# Nanobody substitutions against a Talaromyces EthD domain

An arginine on a helix, between a cluster of hydrophobic side chains and a run of glutamates, was the landmark of this binding site. The target was an EthD domain-containing protein from Talaromyces, possibly one domain of a longer chain, and the binder was a 126-residue nanobody. Nothing was measured in a laboratory: all structures and outcomes were computed.

Target sequence: MPIQGLIIAYRKPGLSPAEFQTHYENNHVPILQRLAGDDFFLSHQRFYLSRGDGVPTPATIVLGGDQDFDYDALTIVTFKDKEHMDRFNAKTGSPEARQEIEADEERFVDRSKLKIVLFGDVKETVNEKV

Starting nanobody: QVQLVESGGGLVQAGGSLRLSCAVSGRIDVTYSIGWFRQAPGKEREFVATIRLRDDSTLYADSVKGRFTISRDTAKNMVFLQMNSLKIEDTALYYCAVRSDGGNFNIDPRTGYYYWGQGTQVTVSS

Modelled complex:
């Protein structure tokens, strides 16, 4: 049974949203891919908030307030099953791997605000006509 | 890098008390938990207690619940295990260890520890 989780990430103070995204895409994900090898997530989807131009760069909010959308990325991860997640954790849980991952997070994430939760049931309705 | 040094072990009579200390050095923030584990001769290492640094929430093994208390002193970067009503079965080498709460998707606070101290011996006599 697939295991899915949500990571809510906040950019390190001093970074722009673009710098945060560039680092996540070009540095952090490749580190995770290399360390996990074949045991990398089935999927690691990064959702970056749509933002207008200018300084500060506010999120494009349809409904709600700024405090509701103060993060910079939502990441949905998928493991095939618990055994897959356990293998991922074994490869990325060594002292050396943890040190490398956490050092890279310090370059672009405010780790004090990082949030991670697992989903229970995941339900999907698709439009089969499109 | 994180380093952990345990102290406070020794010989104590059954029913007595002991306080173990874990000095933590290196990069530690609210995303970690610090736990205590123990290993008796010929046995597997077992979970004793853990404290989450984000909010000081705690979890205890059933065998020590009500007798042991984990706590910390953030000013001194220290984690403690107060052990009361000690039993002969509590005799073991006690280790402190570090876990990253968010780094590996492991939700079980009893597992996923990856930095370990050298251990401090607790011996409970009758």
């Amino acid at each position: 049974m697939p295991i899915q989780g949500l990571i809510i990430a906040y950019r390190k103070p001093g970074l722009s949203p673009a710098e945060f995204q560039t680092h996540y895409e070009n540095n952090h994900v490749p580190i995770l891919q290399r360390l996990a090898g074949d045991d990398f997530f089935l999927s690691h989807q990064r959702f970056y908030l749509s933002r207008g131009d200018g300084v500060p760069t506010p999120a494009t909010i349809v409904l709600g307030g700024d405090q509701d959308f103060d993060y910079d990325a939502l990441t949905i991860v998928t493991f095939k099953d618990k055994e897959h997640m356990d293998r991922f954790n074994a490869k990325t849980g060594s002292p050396e791997a943890r040190q490398e991952i956490e050092a890279d997070e310090e370059r672009f994430v405010d780790r004090s605000k990082l949030k991670i939760v697992l989903f229970g049931d995941v339900k999907e309705t698709v439009n089969e006509k499109v | 890098q994180v380093q952990l040094v345990e102290s406070g072990g020794g010989l104590v009579q059954a029913g007595g008390s002991l306080r173990l200390s874990c000095a933590v050095s290196g990069r530690i923030d609210v995303t970690y938990s610090i736990g205590w584990f123990r290993q008796a001769p010929g046995k597997e290492r077992e979970f004793v207690a853990t404290i989450r640094l984000r909010d000081d929430s705690t979890l205890y093994a059933d065998s020590v619940k009500g007798r042991f208390t984990i706590s910390r002193d953030t000013a001194k970067n220290m984690v403690f295990l107060q052990m009361n009503s000690l039993k002969i079965e509590d005799t073991a080498l006690y280790y402190c260890a570090v876990r990253s709460d968010g780094g590996n998707f492991n939700i079980d606070p009893r597992t996923g520890y990856y930095y370990w101290g050298q251990g401090t011996q607790v011996t409970v006599s009758s």

Numbering runs sequentially along each chain, without an antibody scheme. In the starting model, CDR3 placed F105 among target I7, F41, V77, F79, F88 and I116, with binder I107 against target L118. Binder Y32, S100 and Y114 hydrogen-bonded to target E102, while D29 and T31 in CDR1 engaged target R111. Each mutant was made from the best design up to that point, called the parent sequence.

## 1. V30P + Y114L

Against the parent sequence, the V30P + Y114L mutant was predicted to win on affinity. In CDR1, valine had only grazed target S112, whereas proline packed against it. In CDR3, leucine gave up the tyrosine's hydrogen bond to target E102 and its contact with target P95, but still lay against target R98, whose long aliphatic stem suits a nonpolar neighbor. Neither substitution could be credited alone, and both were carried forward.

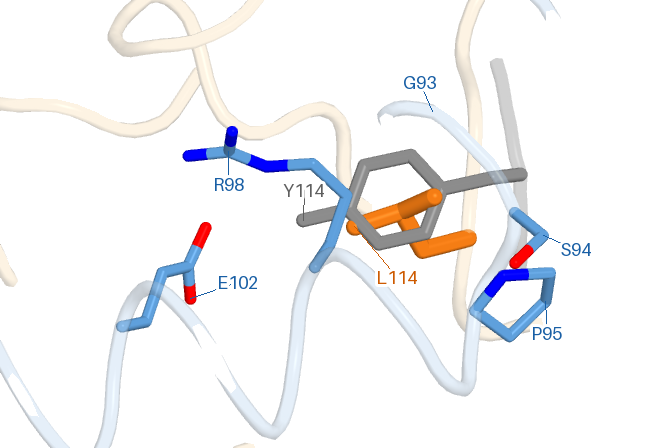
Y114L near target P95, R98 and E102, with the old side chain gray, the new one orange and target residues blue. Only one of the repeated predictions is pictured each time, with dashes for its possible hydrogen bonds; the text counts only contacts that most of the models share.

## 2. Y32D + R54E

The binder with Y32D + R54E was predicted to underperform the parent sequence by a wide margin. Y32 in CDR1 had lightly touched target E102 and R111, and R54 in CDR2 had hydrogen-bonded to the backbone of target S112 and L114. Neither acidic replacement held a steady contact, and binder T31 lost its bond to target R111. Glutamate cannot donate hydrogen bonds to backbone carbonyls as arginine does, which may explain part of the loss.

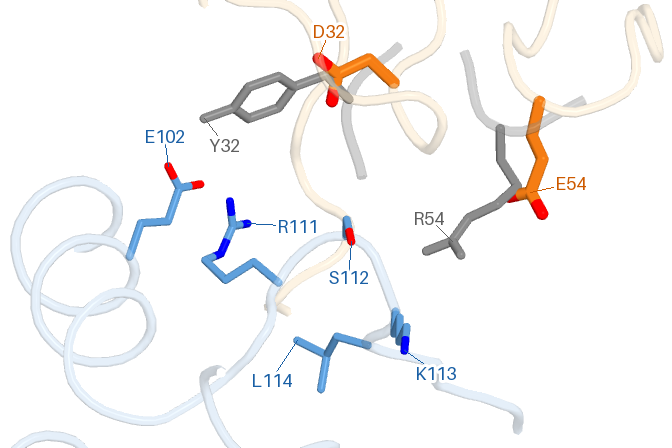
R54E and Y32D with target E102, R111, S112, K113 and L114.

## 3. Y32D

Carrying Y32D alone, the binder was expected to attach much less firmly. The aspartate again found no partner, and the disturbance spread along CDR1: D29 lost its salt bridge to target R111, and P30 came away from target S112. A negative charge near target E102 was a plausible cause. This substitution was sufficient for a large predicted loss, so the previous mutant said little about R54E itself.

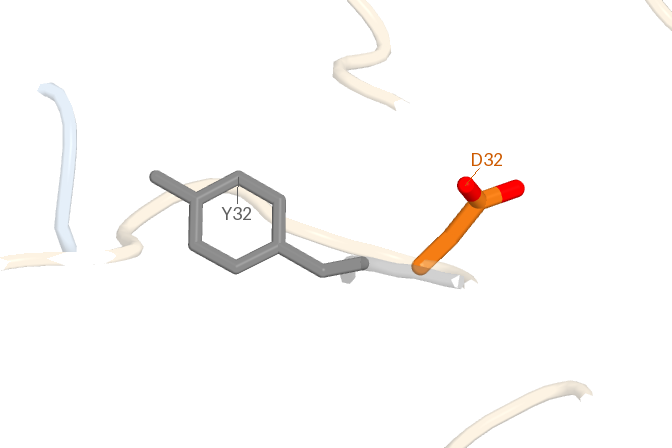
Y32D, with the old binder laid onto the new pose and no target residue close enough to draw.

## 4. D101G

In predicted affinity, the D101G mutant beat the parent sequence. The CDR3 aspartate had made no lasting target contact, while glycine formed backbone hydrogen bonds to target R98 and R111. Nearby, binder S100 bonded to target R98 and the G103 backbone to target E105, although binder N104 lost its backbone bond to target N89. Removing the side chain probably let the loop settle closer, and it also took a negative charge away from a glutamate-rich helix. D101G was kept.

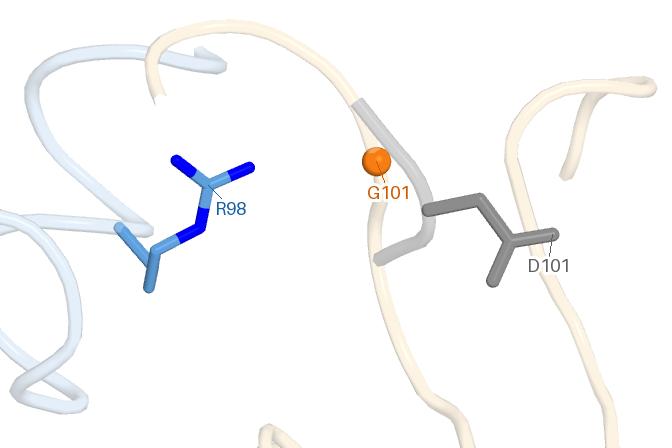
D101G beside target R98.

## 5. N104H + I107T

The binder with N104H + I107T roughly matched the parent sequence in predicted binding. N104 had packed against target F88 and hydrogen-bonded to target T92; histidine rested on target R98 instead. Threonine, branched like isoleucine but smaller and more polar, preserved the contact with target L118. The bond from binder G103 to target E105 disappeared. These CDR3 changes were either mild or offset each other, and neither was retained.

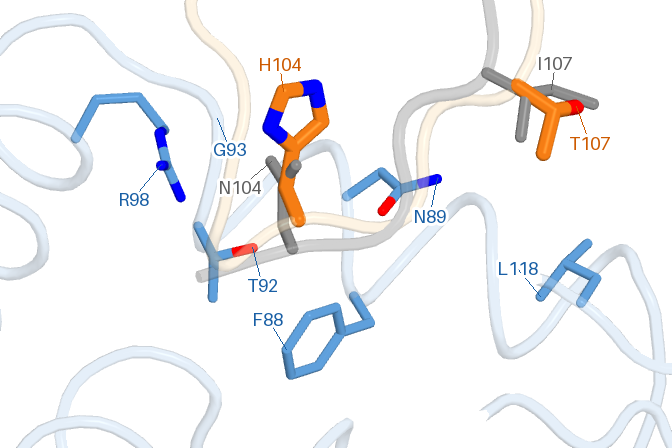
N104H and I107T with target F88, N89, T92, R98 and L118.

## 6. P30D + Y32N

With P30D + Y32N, the binder was expected to hold the target more firmly. The substituted residues themselves did not explain this. P30 had packed against target S112, whereas aspartate only brushed R111 and S112. Y32 had packed against and hydrogen-bonded to target E102 in the parent model, whereas asparagine had no stable contact.

Elsewhere, binder R54 gained a bond to the backbone of target R111, and contacts around target R98 rearranged, with binder S100 packing against it and the G103 backbone bonding to it. The contrast with Y32D suggested that charge at position 32 mattered more than loss of the ring, though position 30 also differed. Both substitutions entered the parent sequence.

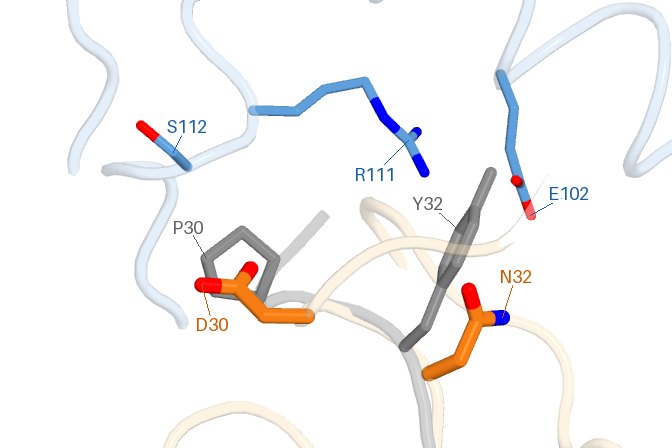
P30D and Y32N with target E102, R111 and S112.

## 7. D30V + N104M

Set against the parent sequence, the D30V + N104M mutant lost heavily on predicted affinity. Valine dropped the aspartate's faint contacts. N104 had just reached target R98 and I116, but methionine packed among target Y24, E105, F108, V109 and L114, and the binding pose shifted. Binder R27 lost its salt bridge to target E106, and binder D29 and T31 lost hold of target R111. The new hydrophobic packing apparently came at the expense of CDR1's polar attachment.

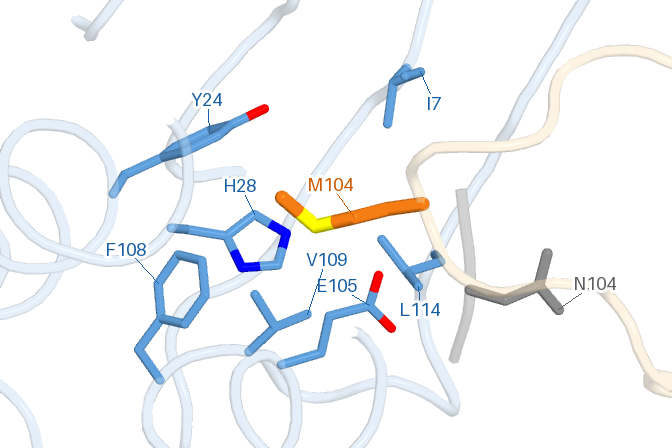
N104M with target Y24, E105, F108, V109 and L114, the old binder laid onto the new pose.

## 8. F105Y + N106Q

The binder with F105Y + N106Q was predicted to fall short of the parent sequence. F105 had sat among target I7, F41, V77, F79, M85, I116 and L118. Tyrosine stayed in this pocket and kept the backbone bond to target N89, but lost I7 and L118 while gaining F88. At neighboring position 106, glutamine packed against target N89, which asparagine had scarcely reached. Burying a hydroxyl in such a nonpolar pocket was a likely cost, although the pair did not isolate it.

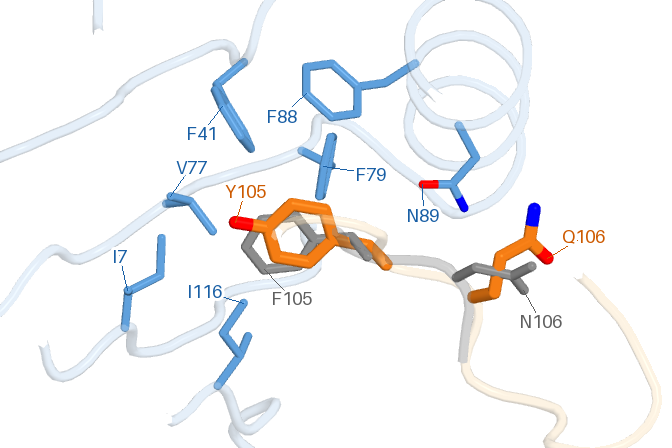
F105Y and N106Q with target I7, F41, V77, F79, F88, N89 and I116.

## 9. N104D + F105L

Carrying N104D + F105L, the binder was expected to attach far more weakly. The model could not place it with confidence, so no new contacts could be trusted. Leucine is nonpolar but smaller than phenylalanine and lacks its flat ring, so it may have underfilled the pocket. The added charge at lightly engaged position 104 could also have contributed.

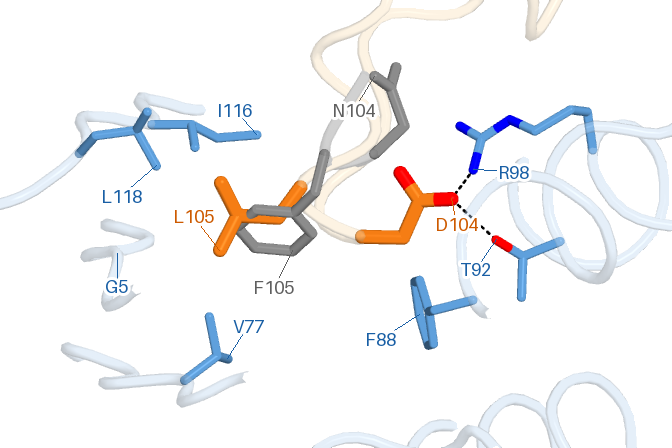
F105L and N104D with target V77, F88, T92, R98, I116 and L118.

## 10. R54S + S100W

The R54S + S100W mutant trailed far behind the parent sequence in predicted affinity. R54 had hydrogen-bonded to the backbone of target R111, S112 and L114, and the short serine made no steady contact. At position 100 in CDR3, tryptophan kept serine's packing against target R98 and extended it to E102. The missing arginine bonds were the more visible explanation, but the bulk of tryptophan could not be excluded.

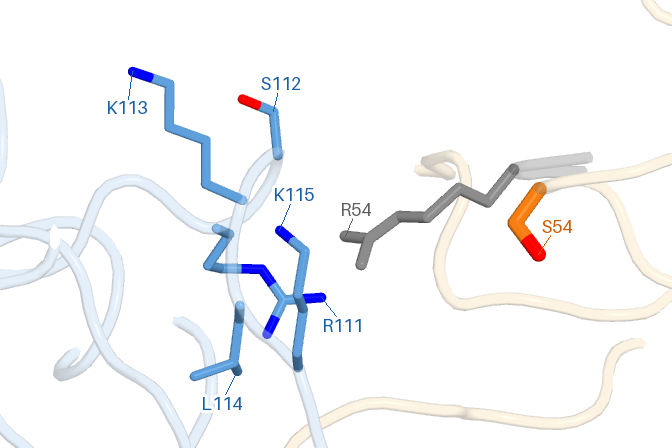
R54S beside the target stretch from R111 to K115.

## 11. I107V

The binder with I107V was computed to bind about as well as the parent sequence. Isoleucine had packed against target M85 and L118, while valine, one carbon shorter, reached only L118. The M85 contact therefore seemed dispensable, consistent with the earlier threonine mutant. The parent sequence kept isoleucine.

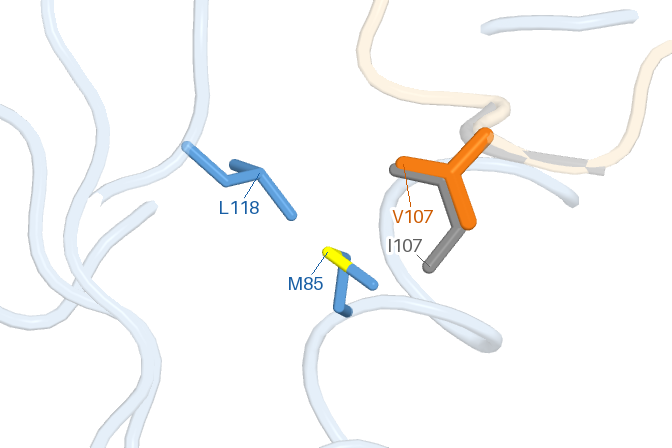
I107V with target M85 and L118.

## 12. R27H + S100Q

Bearing R27H + S100Q, the binder was expected to attach with about equal firmness. In CDR1, histidine replaced the arginine's salt bridge to target E106 with a hydrogen bond to the same residue. Glutamine packed against target R98 as serine had. Each position kept its partner, which probably explained the tie, and neither substitution was adopted.

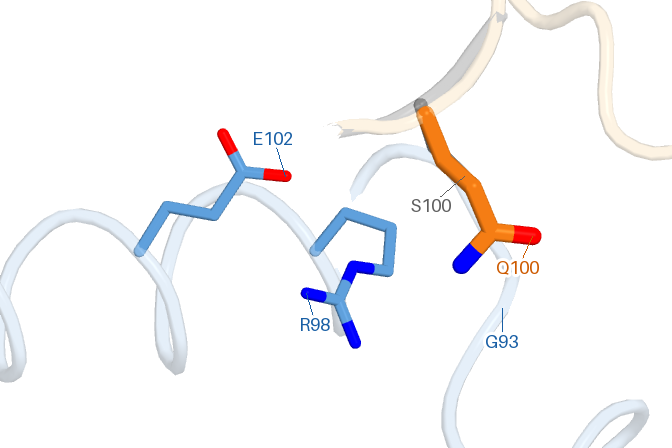
S100Q with target G93, R98 and E102.

## 13. D29A + R54H

Compared with the parent sequence, the D29A + R54H mutant lost a great deal of predicted affinity. Alanine packed against target S112 and removed a negative charge close to target E106, but it sacrificed the salt bridge to target R111. Binder T31 lost its bond to that arginine too. Histidine, shorter than arginine, retained none of the backbone bonds at position 54. Both substitutions detached the binder from the same target loop, so their effects could not be separated.

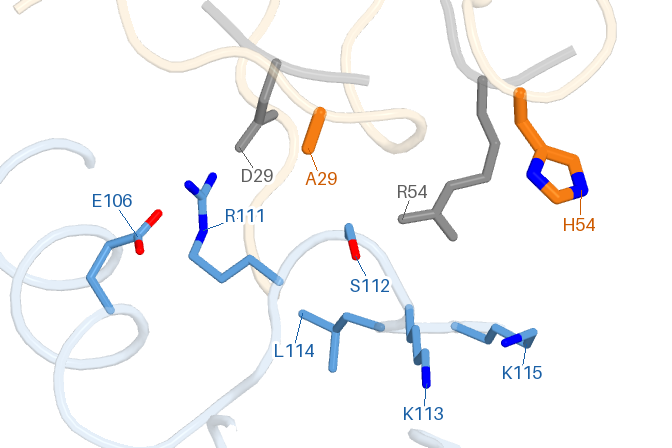
R54H and D29A with target E106 and the stretch from R111 to K115.

## 14. R27L + G101M

The binder with R27L + G101M was predicted to perform far below the parent sequence. Leucine offered nothing in place of the salt bridge to target E106. The G101 backbone had hydrogen-bonded to target R98 and E102, which methionine merely skimmed. Binder S100 and G103 also lost their contacts with target R98, suggesting that a side chain at 101 pushed this part of CDR3 off the helix.

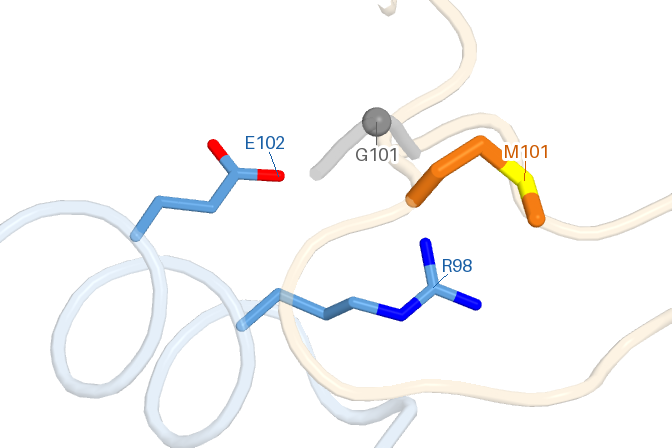
G101M with target R98 and E102.

## 15. G101Q + F105Y

With G101Q + F105Y, the binder's expected hold on the target was much weaker. No reliable binding arrangement emerged. The pair altered both the glycine that had bonded to the helix and the ring that had filled the pocket. F105Y had caused a smaller loss when paired with N106Q, hinting that glutamine at 101 added to the damage.

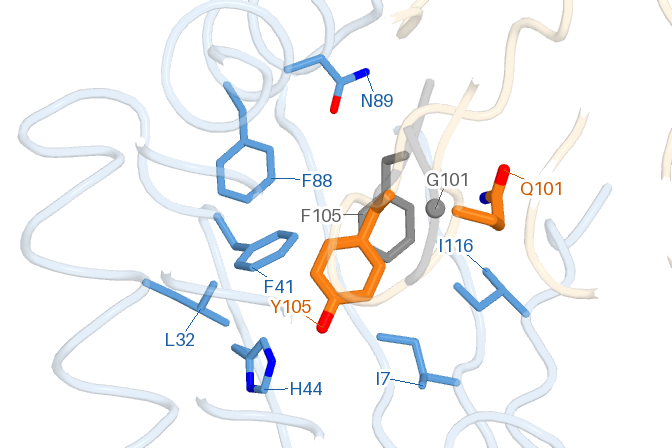
F105Y and G101Q with target I7, L32, F41, H44, F88, N89 and I116.

## 16. G101N + L114Y

Against the parent sequence, the G101N + L114Y mutant was predicted to lose on affinity. The restored tyrosine packed against target P95 and R98, as leucine did in the parent model, and recovered its hydrogen bond to target E102. Asparagine lost glycine's backbone bonds and made only glancing contact with target I116. The tyrosine's extra bond apparently did not make up for the change at 101.

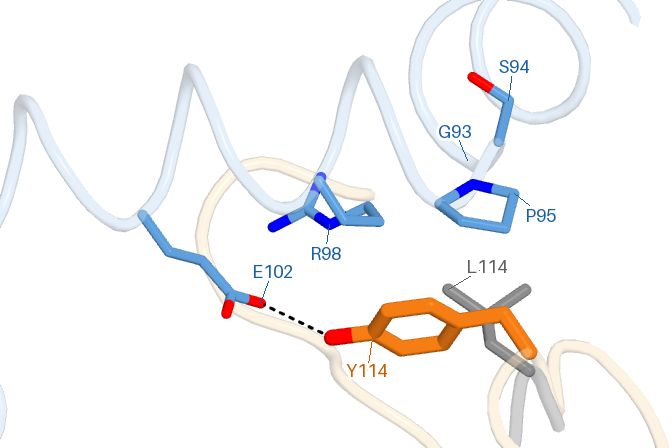
L114Y with target G93, S94, P95, R98 and E102.

## 17. G101L + I107L

The binder with G101L + I107L fell well short of the parent sequence in predicted binding. Leucine at 107 kept isoleucine's contacts with target M85 and L118. Leucine at 101 reduced the backbone bonds with target R98 and E102 to a light touch, and binder S100 and G103 again let go of target R98. With packing at 107 preserved, G101L was the likelier cause.

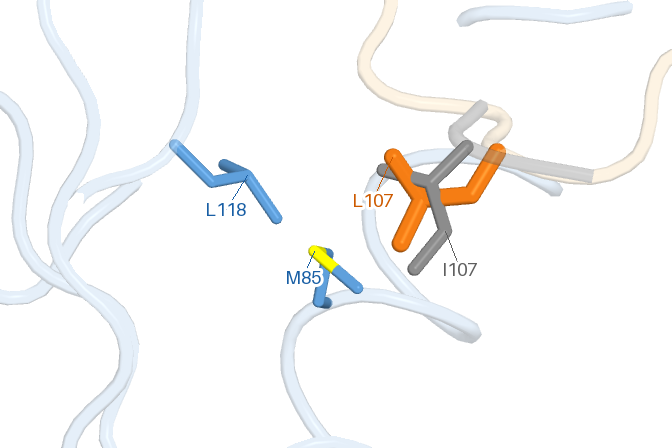
I107L with target M85 and L118.

## 18. D30N + G101F

Carrying D30N + G101F, the binder was expected to attach much less tightly. Asparagine packed against target S112 and hydrogen-bonded to its backbone, a closer contact than aspartate had made. Residue 101 exchanged its backbone bonds to target R98 and E102 for one to target R111, while binder S100 and G103 parted from target R98. As with methionine and leucine, bulk at 101 seemed to displace the loop.

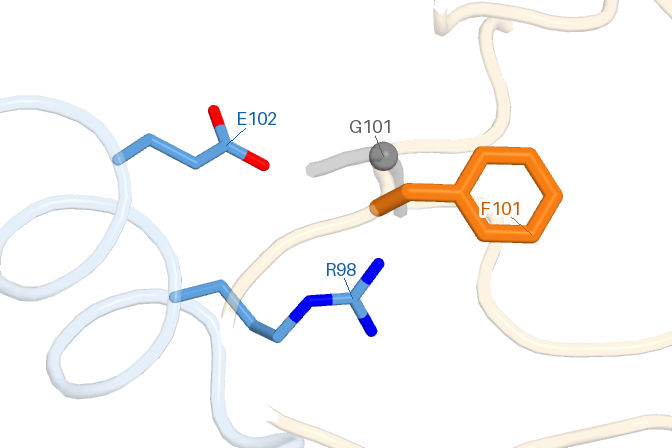
G101F with target R98 and E102.

## The resulting design and what the target favored

The best design was mutant 6, which differed from the start by V30D + Y32N + D101G + Y114L. Its modelled interface was confident, and its predicted binding was far better than that of the starting nanobody.

Final nanobody: QVQLVESGGGLVQAGGSLRLSCAVSGRIDDTNSIGWFRQAPGKEREFVATIRLRDDSTLYADSVKGRFTISRDTAKNMVFLQMNSLKIEDTALYYCAVRSGGGNFNIDPRTGYLYWGQGTQVTVSS

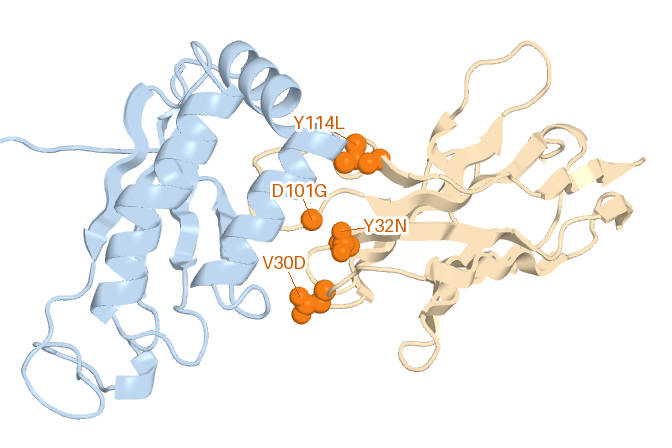
The whole final complex, target pale blue and binder pale orange, with side chains that differ from the start as orange spheres.

The predictions favored phenylalanine at binder position 105, filling the target's hydrophobic pocket, and glycine at 101, letting the CDR3 backbone bond to target R98, E102 and E105. D101G was the only gain traced to a single substitution. They also favored a polar grip on the target's R111 to L114 loop, supplied by binder R54, D29 and T31, together with a hydrogen-bond donor at binder position 27 for target E106.

There appeared to be more latitude at binder position 107, where isoleucine, valine and threonine all reached target L118, and at 100, where serine or glutamine served. Leucine at binder position 114 covered target P95 and R98, and neutral asparagine was accepted at 32.

The predictions argued most directly against aspartate at 32. On the evidence of paired substitutions, they also disfavored adding a side chain at 101, replacing R54, putting tyrosine or leucine at 105, and placing methionine at 104, where extra packing accompanied a shifted pose.